# An antibody Fv against a bacterial DUF2283 protein

The target is a bacterial DUF2283 domain-containing protein. Its binding site spans strands and adjoining loops rich in acidic residues.

Target sequence: MILEYHPETDMLYIKLMEGISTESEEITPGVVLDFDERNYVIGIEIEDASKFVDLSRLELKALPLADLILTERAPTAG

Starting Fv: VH: QVQLVQSGAEVKKPGASVKVSCKASGYTFGDHLIHWVRQAPGQGLEWMGYIYPYTGITKYNEKFKGKATMTSDTSASTAYMELSSLRSDDTAVYYCARQGEGRDRALNYWGQGTTVTVSS VL: DIVMTQSPSTLSASVGDRVTITCKASQSVSYHLAWYQQKPGKAPKLLISDASTLQSGVPSRFSGSGSGTEFTLTISSLQPDDFATYFCQQNLKSPYTFGQGTKLEIK

All structures and binding effects described here are computed, and none has been measured. The prefixes H: and L: mark the antibody's heavy and light chains, and unprefixed residues belong to the target. Numbering is sequential along each chain. Each trial mutates the parent sequence, meaning the best design so far.

## The CDR3 loops and CDR-L1

Q: In CDR-L3, L:Leu92 rests against Ser24, and their backbones share a hydrogen bond. What does L:L92Y do?

A: Predicted binding is stronger, and the mutation joins the parent sequence. Tyrosine keeps the Ser24 contacts, reaches Val32 and hydrogen-bonds to the Glu26 backbone. Its larger, hydroxyl-tipped side chain probably gains enough to outweigh a bond lost between H:Arg105 and the Ser21 backbone.

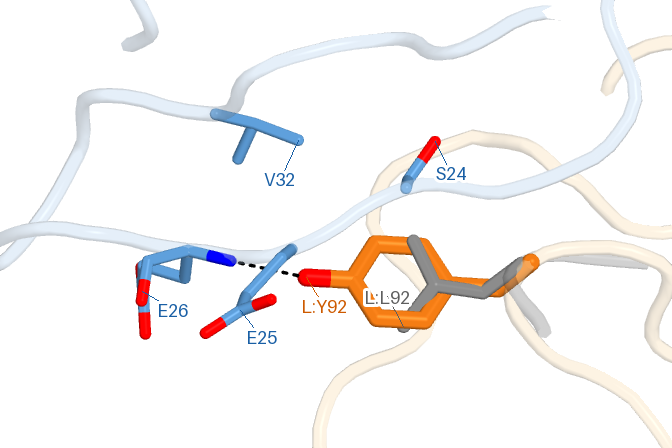
L:L92Y near Ser24, Glu26 and Val32, with the old side chain gray, the new one orange and target residues blue. Each close-up shows one of several predicted models, with close polar atoms joined by dashes; a bond that most other predictions lack is treated as absent in the text.

Q: H:Gly102 in CDR-H3 forms a main-chain hydrogen bond with Ser21. How does H:G102Q fare?

A: The score hardly moves, so glycine stays. Glutamine preserves that bond and adds hydrogen bonds to Lys15 and Glu18, which may merely replace bonds to water.

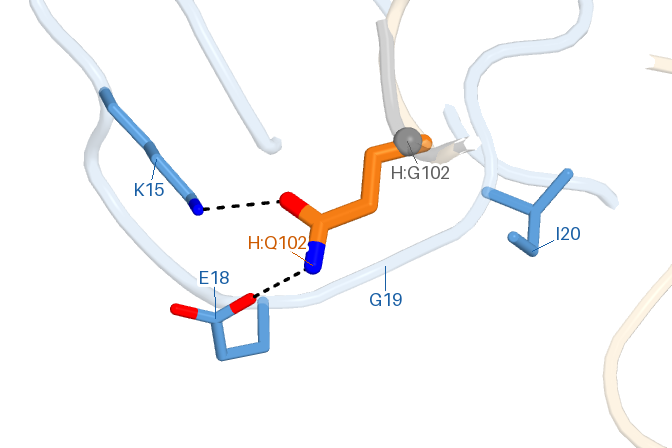
H:G102Q with Lys15, Glu18 and Ile20.

Q: L:Tyr31 in CDR-L1 lies against Met11. What follows from L:Y31T?

A: The mutation is predicted to be harmless, but is not kept. The smaller threonine touches Thr9 instead, and the H:Gly102 bond to Ser21 disappears without evident net cost.

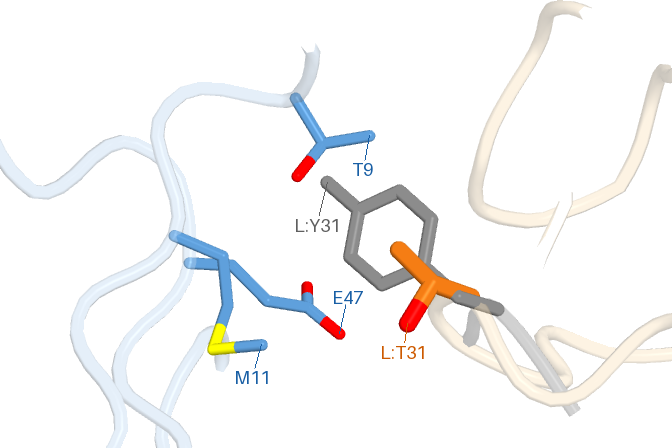
L:Y31T with Thr9, Met11 and Glu47.

Q: Its neighbor L:Ser30 hydrogen-bonds to Glu45 and Glu47. What is the effect of L:S30T?

A: The variant ties with the parent sequence by the score, and serine remains. Threonine retains a hydroxyl but bonds only to Glu45, suggesting that serine's bond to Glu47 contributes little.

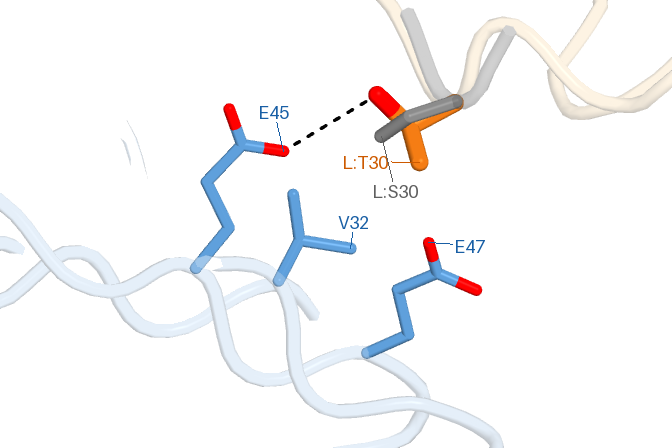
L:S30T with Val32, Glu45 and Glu47.

Q: H:Arg105 in CDR-H3 runs along Ser21, Thr22 and Glu23. It hydrogen-bonds to Ser21, Ser24 and the Glu23 backbone, and forms a salt bridge with Asp34. What happens with H:R105G?

A: Predicted binding is far weaker, so arginine stays. Glycine makes no lasting target contact, while L:Ser30 loses its bond to Glu45 and L:Tyr92 leaves Val32. Removing the side chain probably sacrifices both charge pairing and a close fit along the strand.

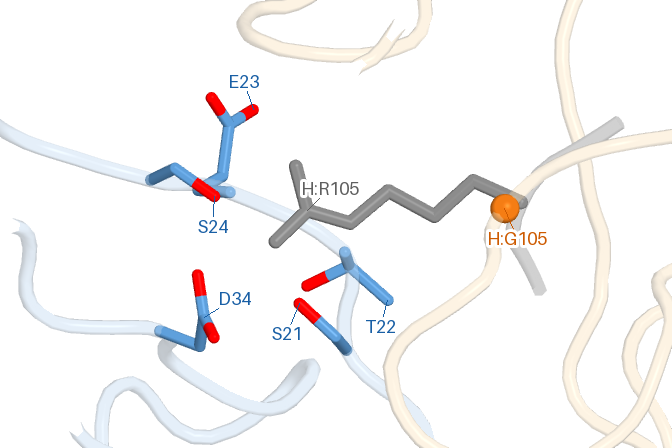
H:R105G with Ser21 through Ser24 and Asp34.

Q: L:Ser94 in CDR-L3 hydrogen-bonds to Glu23 through both backbone and side chain. How does L:S94L compare?

A: It is superior by the score and is carried forward. Leucine keeps the backbone bond and nestles against Glu23, while H:Lys59 gains a bond to the Glu37 backbone. Covering glutamate's nonpolar stem may be worth more here than the hydroxyl's bond.

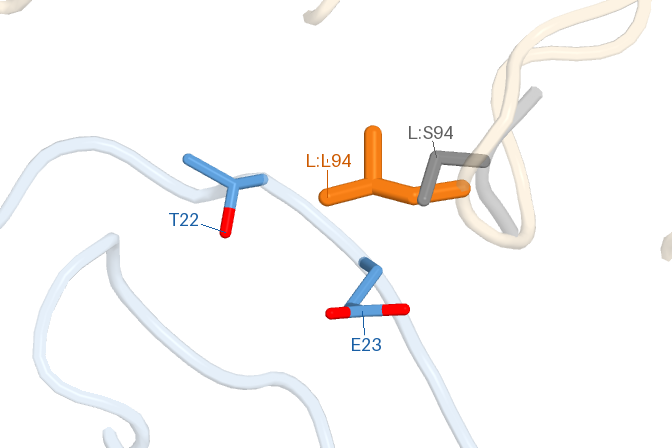
L:S94L with Thr22 and Glu23.

## The CDR1 loops and CDR-H2

Q: H:Asp31 in CDR-H1 only grazes Ile20. What does H:D31L change?

A: Predicted binding is about the same, and the mutation is set aside. Leucine also just brushes Ile20, apparently too distant for its hydrophobicity to count.

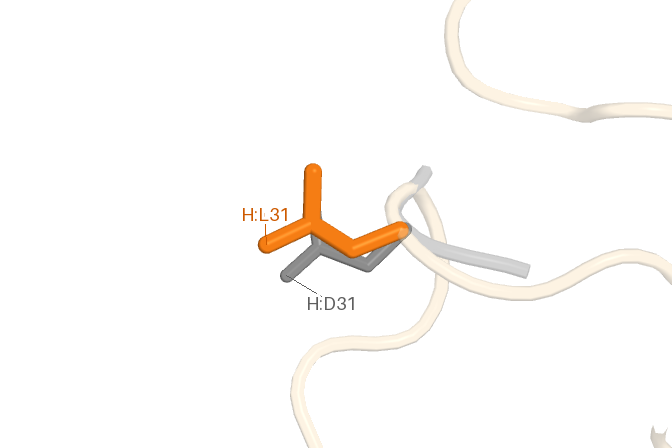
H:D31L, with no target residue close enough to be drawn.

Q: L:Tyr31 now contacts Met11 and Glu45, hydrogen-bonding to the latter. What comes of L:Y31K?

A: The trial is a draw by the score, leaving tyrosine in place. Lysine skims Met11 and forms no salt bridge, so its charge seems to find no partner from this position.

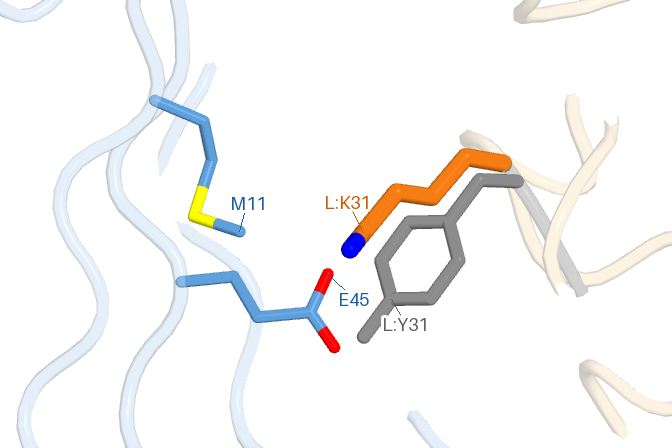
L:Y31K with Met11 and Glu45.

Q: H:Tyr52 in CDR-H2 sits against Ile20 and Glu37. What happens when H:Y52F removes its hydroxyl?

A: The change is predicted to be harmless, though it is not adopted. Phenylalanine touches the same residues, which suggests that the ring supplies the contact.

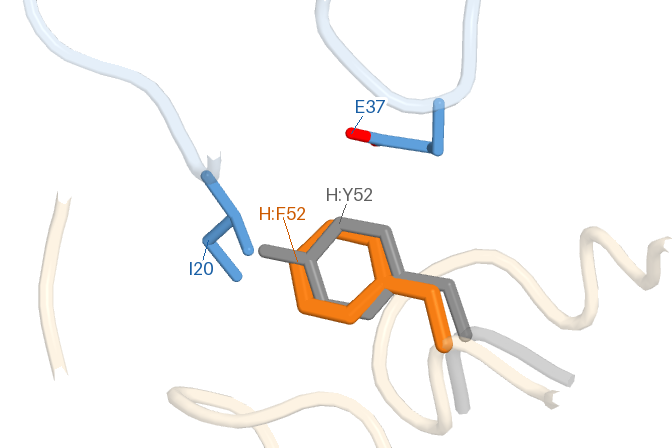
H:Y52F with Ile20 and Glu37.

Q: Nearby, H:Tyr50 leans on Thr22 and Glu37. How does H:Y50H perform?

A: It scores level with the parent sequence, which stands. The smaller histidine loses Glu37 and scarcely reaches Thr22. H:Lys59 may compensate by settling against Glu37 and hydrogen-bonding to Asn39.

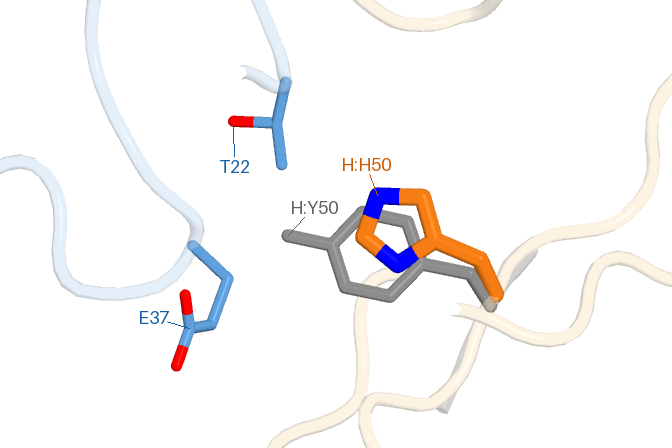
H:Y50H with Thr22 and Glu37.

## CDR-H3 opposite Asp34

Q: H:Arg105 pairs with Asp34 and contacts the stretch from Ser21 to Ser24. What does reversing its charge with H:R105E do?

A: The mutation is predicted to be harmful and is dropped. Glutamate holds on to Ser21 alone and brings a negative charge near Asp34. Repulsion and lost contacts probably outweigh a new bond from L:Lys93 to the Ser24 backbone.

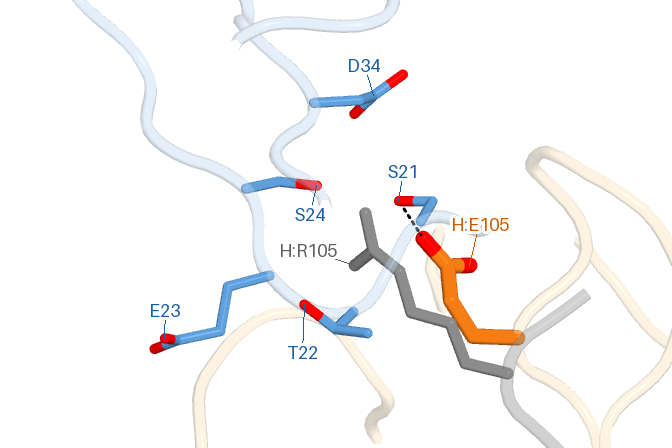
H:R105E with Ser21 through Ser24 and Asp34.

Q: H:R105S puts a small, neutral side chain where arginine meets that same stretch and Asp34. What is the result?

A: This variant is inferior by the score, so arginine is retained. Serine bonds only to the Ser21 backbone, and L:Tyr31 loses its packing against Glu45. New contacts from H:Arg103 to Asp34 and Glu45, and from L:Lys93 to Ser24, do not make up the difference. Since neutral replacements also suffer, the common cause is likely the loss of arginine's reach and positive charge.

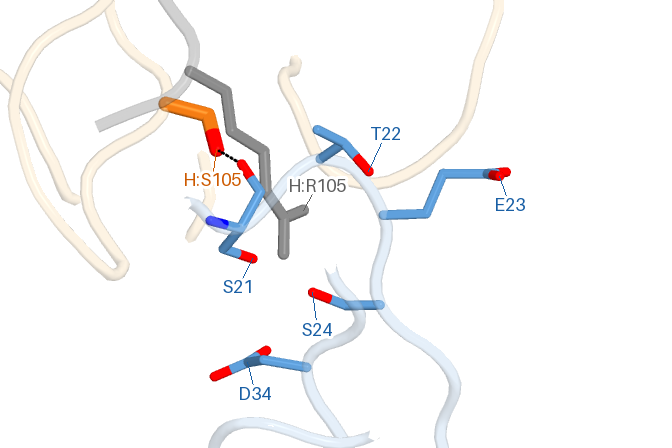
H:R105S with Ser21 through Ser24 and Asp34.

## CDR-L2 and CDR-H1

Q: L:Thr53 in CDR-L2 has no persistent contact with the target. What does L:T53N do?

A: Predicted binding is essentially unchanged, and threonine stays. Asparagine finds no stable partner either, as expected for a position outside the interface.

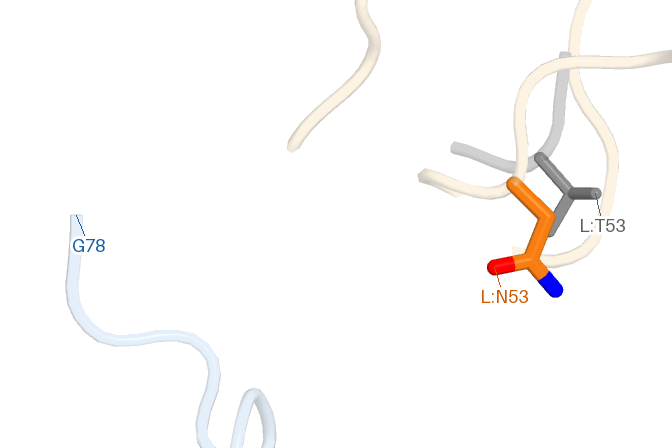
L:T53N with Gly78.

Q: H:Leu33 in CDR-H1 makes a hydrophobic contact with Ile20. How does H:L33K fare?

A: It is far inferior by the score and is discarded. The complex can no longer be modelled reliably, so contacts cannot explain the result. One possibility is that burying a charge beside Ile20 costs too much.

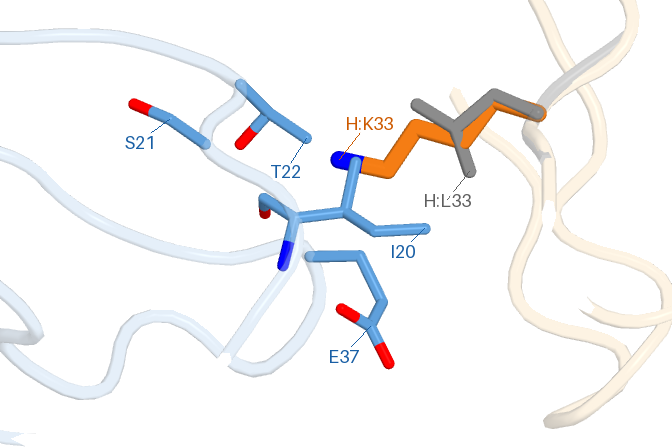
H:L33K laid onto the parent sequence's pose, with Ile20, Thr22 and Glu37.

Q: L:Ser52 in CDR-L2 does not consistently touch the target. What follows from L:S52T?

A: The predicted effect is neutral, and the parent sequence is unchanged. Threonine makes no steady contact, so its extra methyl group presumably has nothing to cover.

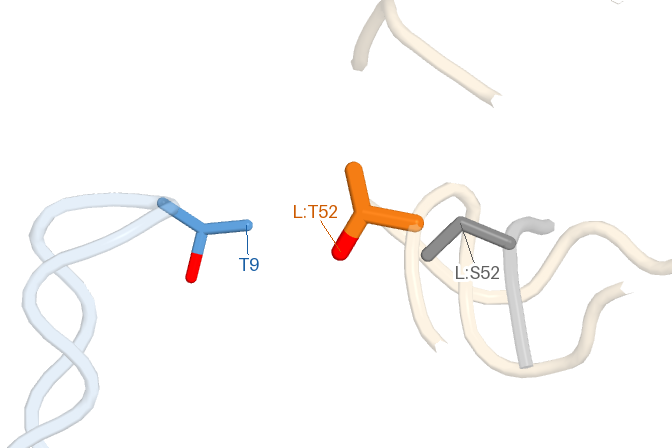
L:S52T with Thr9.

## CDR-L1 opposite the target's strands

Q: In the current parent sequence, L:Ser30 makes only glancing contact with Glu45 and Glu47. What does L:S30K do?

A: The mutation is predicted to be helpful and is kept. Lysine lies against Glu26 and Glu47 and forms salt bridges with them. Elsewhere, H:Thr55 bonds to Glu37 and H:Lys59 to Asn39, while L:His32 loses its bond to Glu45. Length and positive charge, which serine and threonine lack, probably account for the gain.

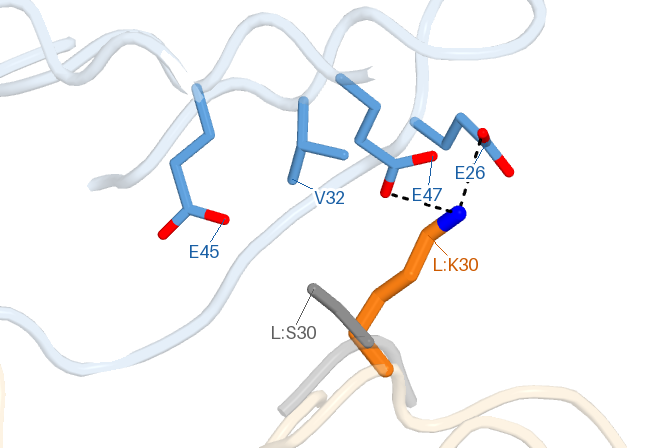
L:S30K with Glu26, Glu45 and Glu47.

Q: Beside that lysine, L:Tyr31 rests on Glu45 and hydrogen-bonds to it. How does L:Y31R compare?

A: The score is about equal, and tyrosine remains. Arginine contacts Thr9 and forms no salt bridge. L:His32 regains Glu45, L:Lys30 touches Val32 and H:Lys59 loses Asn39, shifts that may roughly cancel.

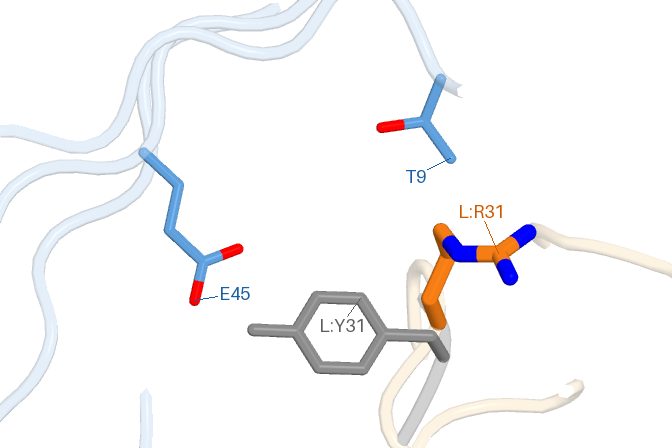
L:Y31R with Thr9 and Glu45.

## The whole interface

The best design carries L:S30K/L:L92Y/L:S94L. Its predicted binding is far stronger than that of the starting Fv, and its interface is modelled with confidence.

Final Fv: VH: QVQLVQSGAEVKKPGASVKVSCKASGYTFGDHLIHWVRQAPGQGLEWMGYIYPYTGITKYNEKFKGKATMTSDTSASTAYMELSSLRSDDTAVYYCARQGEGRDRALNYWGQGTTVTVSS VL: DIVMTQSPSTLSASVGDRVTITCKASQSVKYHLAWYQQKPGKAPKLLISDASTLQSGVPSRFSGSGSGTEFTLTISSLQPDDFATYFCQQNYKLPYTFGQGTKLEIK

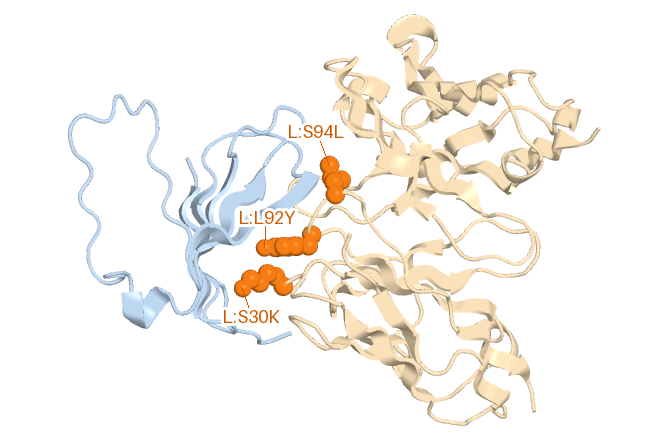
The final complex, with the target pale blue, the binder pale orange and side chains that differ from the start as orange spheres.

The predictions favor a binder that grips the target from Ile20 to Glu26 and pairs positive charges with particular acidic residues. Among the side chains tried, that means arginine at H:105, spanning Ser21 to Ser24 and reaching Asp34, and hydrophobic leucine at H:33 against Ile20. In the light chain, they favor tyrosine at L:92 to reach the Glu26 backbone, leucine at L:94 to cover Glu23, and lysine at L:30 to bridge Glu26 and Glu47.

Positions H:31, H:50, H:52, H:102, L:31, L:52 and L:53 tolerate the replacements tried, without predicted gain. The changes to avoid are a small or acidic residue at H:105 and lysine at H:33. Although the site is acidic, the predictions reward added positive charge only where it forms salt bridges.